User: The target is UPF0102 protein A1D16_02585 from Flavihumibacter, and the binder is a nanobody.
Target sequence: MKNANIRTGSYGEQQAVDYLQQLGHQVLHRNWKYQRREIDIISGYQQVLHFTEVKTRMRQQYGLPENAVHAKKLKNMQAAAAAFLELHPQWKRISFDVLAIDMSGENTEIHYFEDLS
Starting nanobody, the first baseline: QVQLQESGGGLVQPGGSLRLSCTASESLSNFIVMGWYRQISGKERELVARIRIADGSTDYSDSVKGRFTITRDNTKNTVYLQMNSLKRGDTAVYYCNAYLRRGTRTTHIWGQGTQVTVSS

Structure prediction before any mutation:
Amino acid sequence: MKNANIRTGSYGEQQAVDYLQQLGHQVLHRNWKYQRREIDIISGYQQVLHFTEVKTRMRQQYGLPENAVHAKKLKNMQAAAAAFLELHPQWKRISFDVLAIDMSGENTEIHYFEDLS
Amino acid sequence: QVQLQESGGGLVQPGGSLRLSCTASESLSNFIVMGWYRQISGKERELVARIRIADGSTDYSDSVKGRFTITRDNTKNTVYLQMNSLKRGDTAVYYCNAYLRRGTRTTHIWGQGTQVTVSS
């Protein structure tokens, strides 16, 4: 029997990918892994490489800006991004982002926080 | 609550034309992008066309390029899909789709769908 939480997480990531594509991003990787670190979405837009963490919620559990990124999580993203950039040195500008996807209501609500570094 | 109202579907012969309309219940200037998806029976919903509201740039799926045109009319809060040279394979339910921005929040909205049937 399918677990609703597992399905919700996968659906939330798909909503984030769709949203970035609507903004004009070219999605390059989903769930890119490096050692014990993971980046949810890597995308390009106007010569900037975006490393995006996706947060999905079914209720009002996530806090908006103050819960968007923890300092330790940002450091982990930076380490993973550095490894990605060694493999793809053509990228000169980067951004660390959070997409909060709230699917608790009738419509999906999206909050996008860019350039947290 | 913002709503999207589709109209213009119906029955048409192969080679014919239809124009779909999607009217938003508020100004188009509050939207990032609007567009159309379709669901052919037995298949997953697929992108047909979309238009970015700020700059008017458009994207089309390969299956409709050259035959379908998406446009907008800001004074009527409406996006149109002109469908020319219709084929039997274009038979589907067509859904209006939009991303509405209010401050830092974006809401993803679907219309109810309108049937397009291409048959002789």
Residues are counted sequentially along each chain. Structures and binding effects here are all computed rather than measured, so experiments could disagree.

User: V33 sits in CDR1 and rests against the target's Q22. Does V33F make this nanobody a weaker binder of the target?

Reply: Yes, far weaker, by prediction. The model finds no dependable placement for the variant, so there are no new contacts to read. Phenylalanine is much bulkier than valine, and there may be no room for it beside Q22. The baseline stays as it was.

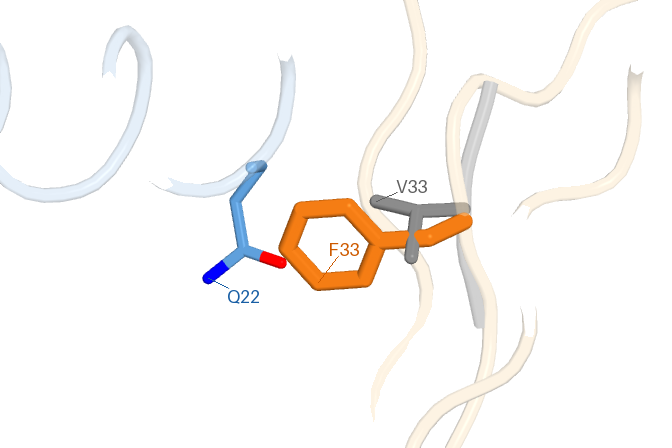
V33F laid onto the baseline's pose, with the old side chain in gray, the new one in orange and the target's Q22 in blue. Here and below, any dashes link polar atoms that lie close in one sampled model; the discussion ignores those that don't recur across predictions.

User: Near the end of CDR3, I109 only grazes the target's N107. Does I109G leave binding unchanged?

Reply: No, predicted binding goes down, and by a large margin. Again the modelled complex has no trustworthy pose. So light a contact hardly explains the size of the drop. Glycine removes the whole greasy side chain and makes a loop more flexible, so the loop's shape may be what suffers. The replacement is dropped.

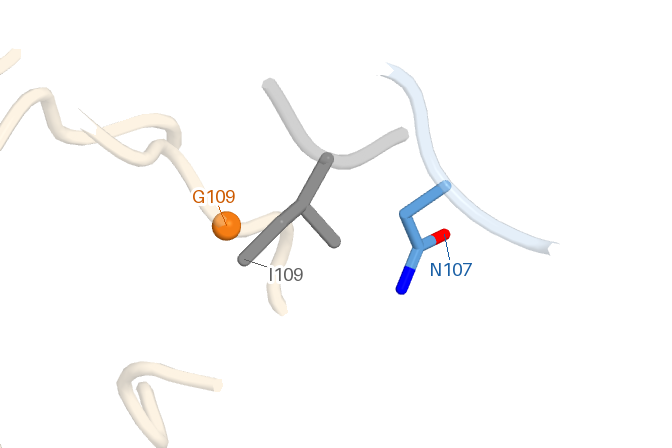
Close-up of I109G, with the target's N107.

User: Y99, also in CDR3, lies against the target's Y19, Q22 and I110. Would Y99R hurt how this binder sticks to the target?

Reply: Yes, it's predicted to hurt badly, and the baseline is kept. The variant's position on the target can't be modelled with confidence. Arginine is long and charged but has no aromatic ring, so it probably can't replace the flat surface that tyrosine offers to Y19 and I110.

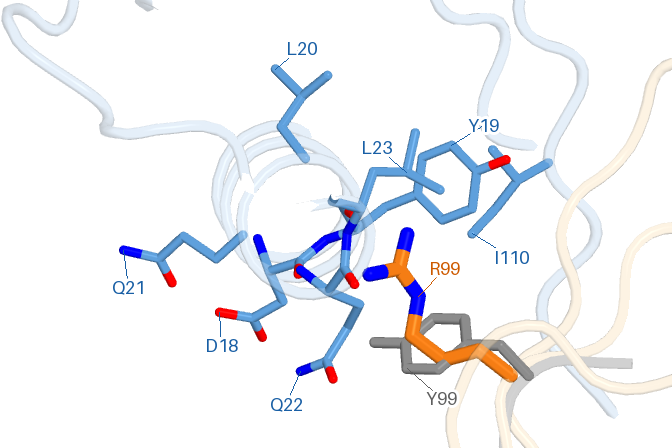
Y99R laid onto the baseline's pose, among target residues including Y19, Q22 and I110.

User: Next come three CDR3 replacements at once: L100Y, R105V and H108W. L100 has no steady contact with the target. R105 forms a salt bridge with the target's E109 and lies on H111. H108 hydrogen-bonds to the target's Q15, and its backbone pairs with that of T108. Would this variant bind the target better or worse than the baseline?

Reply: Better, according to the predictions, so it becomes the new baseline. W108 now covers the target's Q15 and T108 and keeps the backbone pairing. V105 still rests on E109 and H111, without the salt bridge, while Y100 has no steady contact. Elsewhere, R50 gains a salt bridge with the target's D18 and Y99 a hydrogen bond to Q15, while T107 loses its contacts with E109. Tryptophan's broad aromatic surface may outweigh the lost charge pair, but the three changes came together, so none can be credited alone.

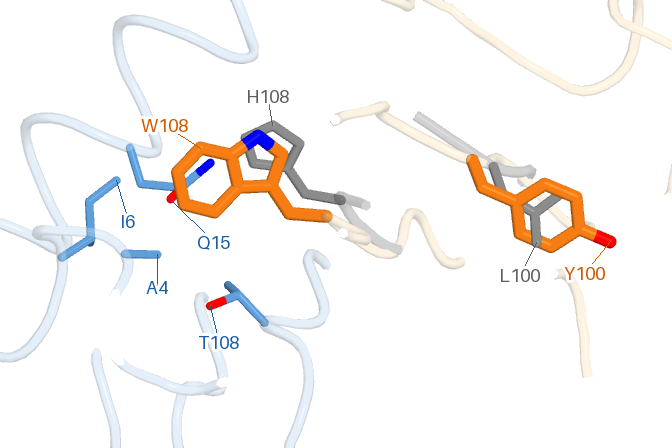
Close-up of H108W and L100Y, with the target's A4, I6, Q15 and T108.

User: From that new baseline, take R52Y, R101H and I109R together. R52, in CDR2, hydrogen-bonds to the target's Q22. R101 makes slight contact with the target's Y19 and L23, and I109 now sits against N107. Does this combination confer improved recognition of the target?

Reply: No, recognition is predicted to worsen greatly, and the model offers no reliable pose. Two of the changes swap side chains of very different character: tyrosine lacks arginine's positive charge, and I109R puts a charge where a greasy residue was. Either could contribute, but the trial can't separate them. The baseline stands.

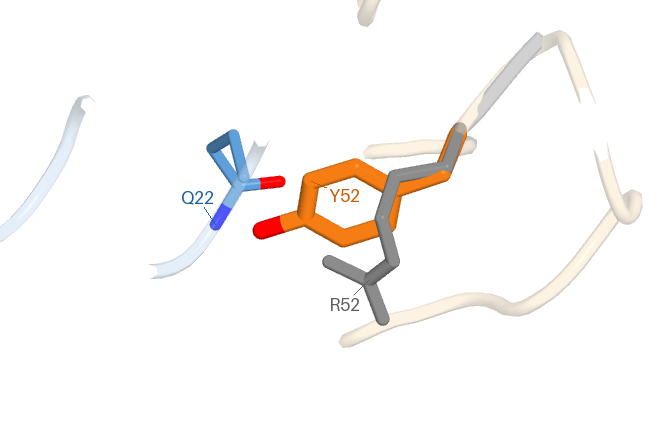
R52Y laid onto the baseline's pose, with the target's Q22.

User: T104, early in the second half of CDR3, comes only lightly near the target's I110, H111 and Y112. Does T104S raise, lower or preserve binding to the target?

Reply: It preserves it, as far as the model can tell. S104 has the same faint contacts. Serine keeps the hydroxyl and loses only a methyl group, a small change at a spot that touches little. With no gain, the baseline keeps T104.

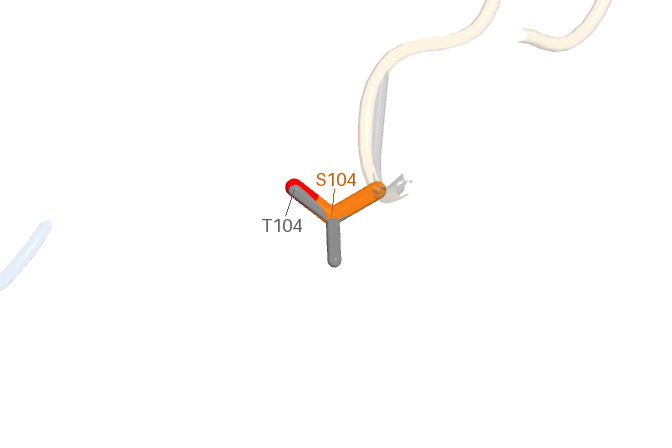
Close-up of T104S, where no target residue is near enough to be drawn.

User: Now R50M, D59E and T104V together. R50, in CDR2, has its salt bridge with the target's D18 and also lies on Q22. D59, in CDR2 too, just reaches Q22, and T104 has the light contacts already described. Does this trio make the nanobody a weaker binder?

Reply: Yes, much weaker in the predictions, with no believable pose. Methionine is uncharged, so R50M would give up the salt bridge with D18, a likely part of the loss. The other two replacements may share the blame. The baseline is unchanged.

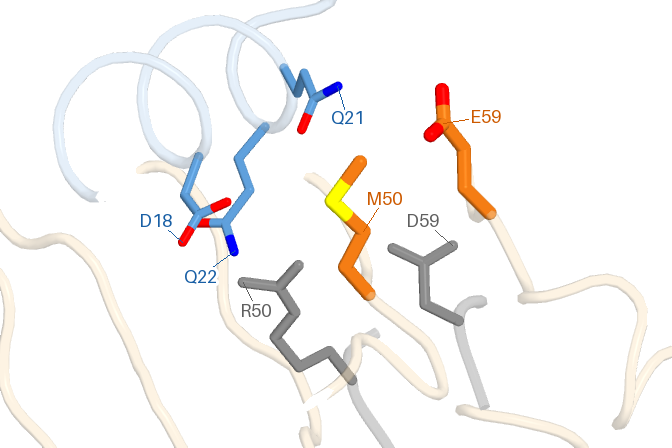
Close-up of R50M and D59E, with the target's D18, Q21 and Q22.

User: Another trio is I32S, V105H and W108F. I32, in CDR1, nestles against the target's Y19, Q22 and L23. V105 lies on E109 and H111, and W108 covers Q15 and T108 while its backbone pairs with T108. Does this leave binding unchanged?

Reply: No, binding is expected to go down sharply, and the variant has no dependable pose. All three changes trim or replace nonpolar surface: serine is small and polar, histidine is more polar than valine, and phenylalanine is smaller than tryptophan. Which one matters most remains open. The baseline carries on.

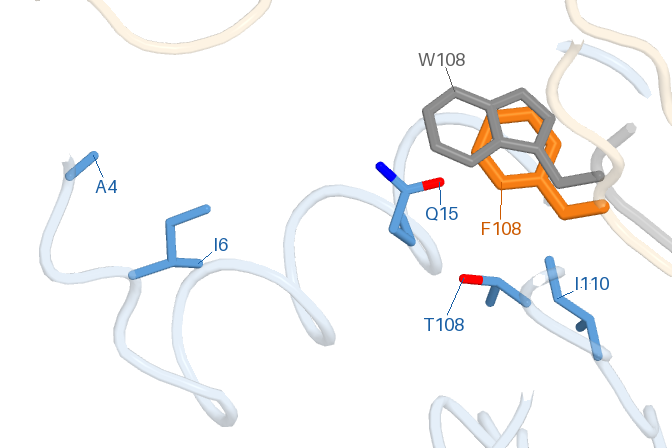
Close-up of W108F, with target residues including Q15, T108 and I110.

User: What about V33I, R52K and Y99G? V33 still rests on the target's Q22, and R52 hydrogen-bonds to it. Y99 hydrogen-bonds to Q15 and D18 and also lies against D18, Y19, Q22 and I110. Would these three hurt how the binder sticks to the target?

Reply: Yes, severe harm is predicted, again without a convincing pose. Y99G is the most drastic change, since it erases a side chain with many contacts. Still, V33I adds bulk and R52K alters a hydrogen-bonding group, so the loss can't be pinned on one position. The baseline is retained.

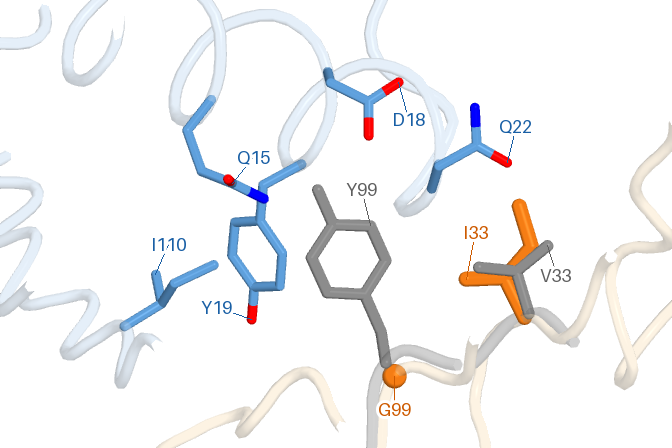
Y99G and V33I laid onto the baseline's pose, with the target's Q15, D18, Y19, Q22 and I110.

User: D59 on its own, then, with its slight contact to the target's Q22. Would the D59S variant bind better or worse than the baseline?

Reply: Neither; the two are predicted to be about the same. S59 has no steady contact with the target, so a marginal touch is lost at no visible cost. The negative charge here seems dispensable. The baseline keeps D59.

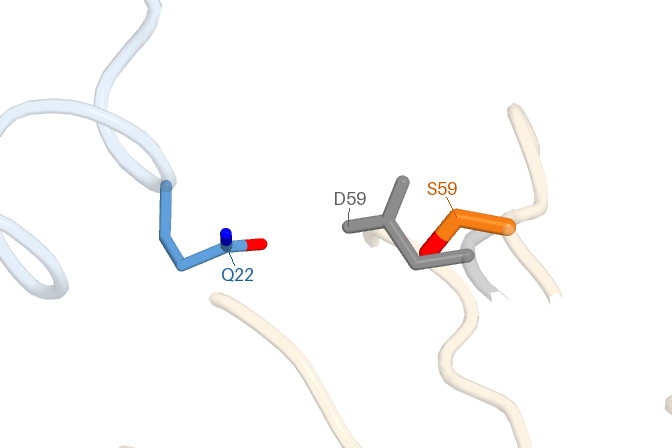
Close-up of D59S, with the target's Q22.

User: And R52 alone, with its hydrogen bond to the target's Q22? Does R52G confer improved recognition?

Reply: No, recognition is predicted to worsen dramatically, and no reliable pose emerges. Glycine has no side chain with which to make that hydrogen bond. This time nothing else changed, so the loss belongs to position 52. R52 stays in the baseline.

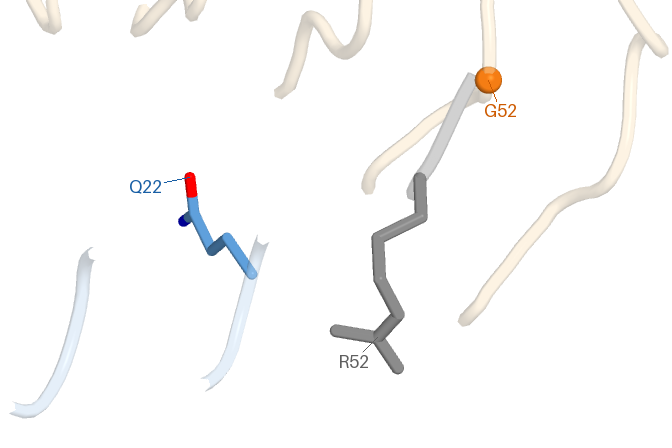
Close-up of R52G, with the target's Q22.

User: Back to V33, still against the target's Q22. Does V33A raise, lower or preserve binding?

Reply: It raises it, the model predicts, and the variant becomes the new baseline. A33 still rests on Q22, and the binder's R50 gains a hydrogen bond to that same residue. A smaller side chain may leave R50 and Q22 more room, which would fit with the poor result for the bulkier V33F.

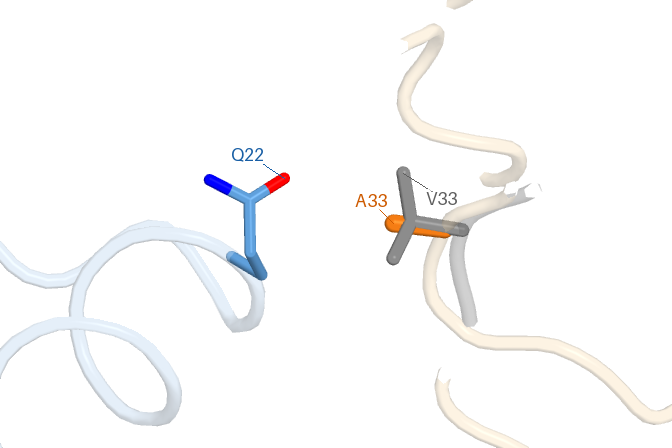
Close-up of V33A, with the target's Q22.

User: N30, in CDR1, has no steady contact with the target. Does N30S make this a weaker binder?

Reply: Yes, far weaker by prediction, with no dependable pose. The contacts don't explain this. N30 might support the shape of its loop, but nothing here shows that. The baseline keeps N30.

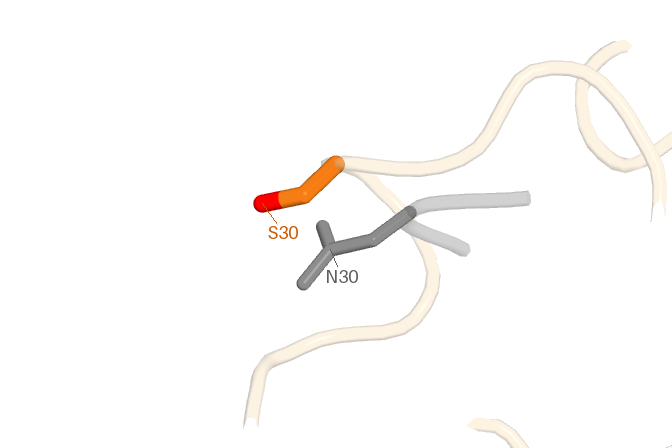
Close-up of N30S, where no target residue is near enough to be drawn.

User: Three CDR3 neighbours now: T107H, W108Y and I109N. T107 and I109 both sit against the target's N107, while W108 covers Q15 and T108 and pairs with T108 through its backbone. Does this leave binding unchanged?

Reply: No, predicted binding drops a long way, and the binder lands in a different pose. There, H107 hydrogen-bonds to the target's Y19 and lies on Y19 and Y112. Y108 hydrogen-bonds to H111 and the backbone of G63, rests on P65, H111 and F113, and pairs through its backbone with Y112 and E114. N109 only skims E114. So many new contacts still don't rescue the ranking. Losing tryptophan's larger surface may help unseat the original pose, though the changes can't be separated. The baseline holds.

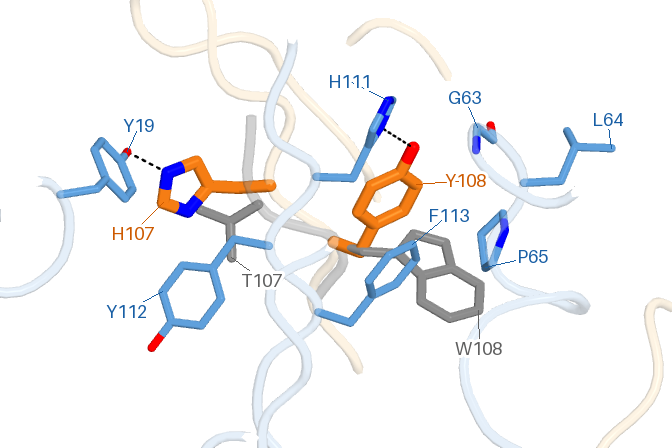
W108Y and T107H in the new pose with the old binder laid over it, near target residues including Y19, G63, P65, H111 and F113.

User: Consider I32M, R50P and R101H. I32 touches the target's Y19, Q22 and L23. R50 has its salt bridge with D18 and its hydrogen bond to Q22, and R101 brushes Y19 and L23. Would this hurt how the binder sticks to the target?

Reply: Yes, it's predicted to hurt a great deal, and the modelled pose can't be trusted. Proline can neither carry the charge that pairs with D18 nor hydrogen-bond through its side chain, so R50P is a plausible contributor. The other two can't be cleared. The baseline remains.

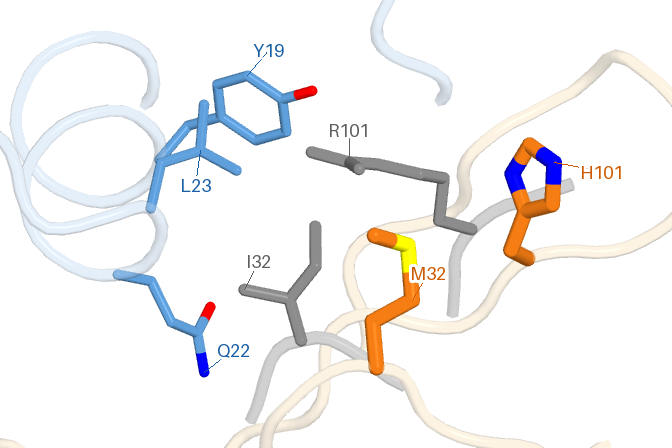
Close-up of I32M and R101H, with the target's Y19, Q22 and L23.

User: Then Y99F, T106I and W108Q. Y99 keeps its hydrogen bonds to the target's Q15 and D18 and its broad contact with Y19, Q22 and I110. T106 hydrogen-bonds to Y19, and its backbone pairs with I110. W108 covers Q15 and T108. Would this variant bind better or worse than the baseline?

Reply: Worse, by a wide predicted margin, and with no solid pose. Y99F and T106I each remove a hydroxyl, and W108Q removes an aromatic ring system. Polar contacts and aromatic cover are thus lost together, and their shares are unknown. The baseline is untouched.

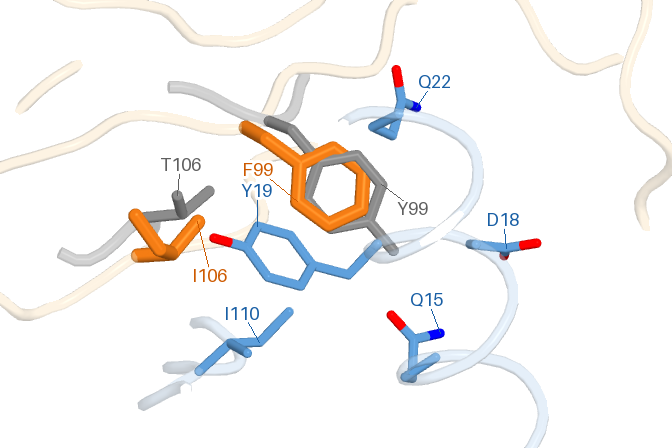
Close-up of Y99F and T106I, with the target's Q15, D18, Y19, Q22 and I110.

User: S57, in CDR2, has no steady contact with the target. Does S57V confer improved recognition?

Reply: No; recognition is predicted to be about the same. V57 makes no steady contact either. Nearby, R50 loses its hydrogen bond to the target's Q22, and R52 shifts its own from the backbone of Q22 to that of Q21. Those small rearrangements appear to balance out. The baseline keeps S57.

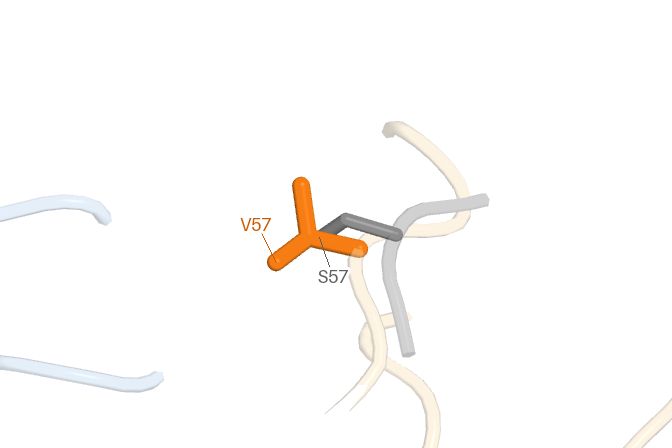
Close-up of S57V, where no target residue is near enough to be drawn.

User: Which design ends up best?

Reply: The baseline that V33A produced, which also carries L100Y, R105V and H108W. It is predicted to bind far better than the starting nanobody, though confidence in its modelled interface is only moderate.
Best design: QVQLQESGGGLVQPGGSLRLSCTASESLSNFIAMGWYRQISGKERELVARIRIADGSTDYSDSVKGRFTITRDNTKNTVYLQMNSLKRGDTAVYYCNAYYRRGTVTTWIWGQGTQVTVSS

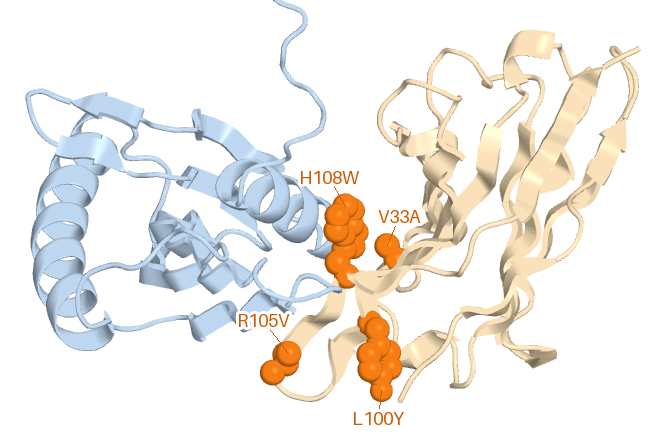
The whole complex, with the target in pale blue, the nanobody in pale orange and the side chains that differ from the start as orange spheres.

User: So what does this target want from a binder?

Reply: The predictions favor a small residue at 33, beside the target's Q22: alanine does better than valine, and phenylalanine fails. They favor arginine at 52 to hydrogen-bond with Q22, since glycine alone ruins the result. Arginine at 50 also looks valuable for its charge pairing with D18, although its replacements were only tried in company.

In CDR3, keep tyrosine at 99, where arginine alone fails; its ring and hydroxyl both make contacts. Tryptophan at 108 looks like a good cover for Q15 and T108, and a greasy residue at 109 seems necessary, as glycine fails there. Valine at 105 is acceptable in the best design, but its own contribution is unknown. I32 and T106 are sensible to keep, with the same doubt.

Avoid bulk at 33, and avoid stripping side chains from 52 or 109. Don't assume that a residue without contacts is free to change: N30S is predicted to fail, while T104S, D59S and S57V make little difference.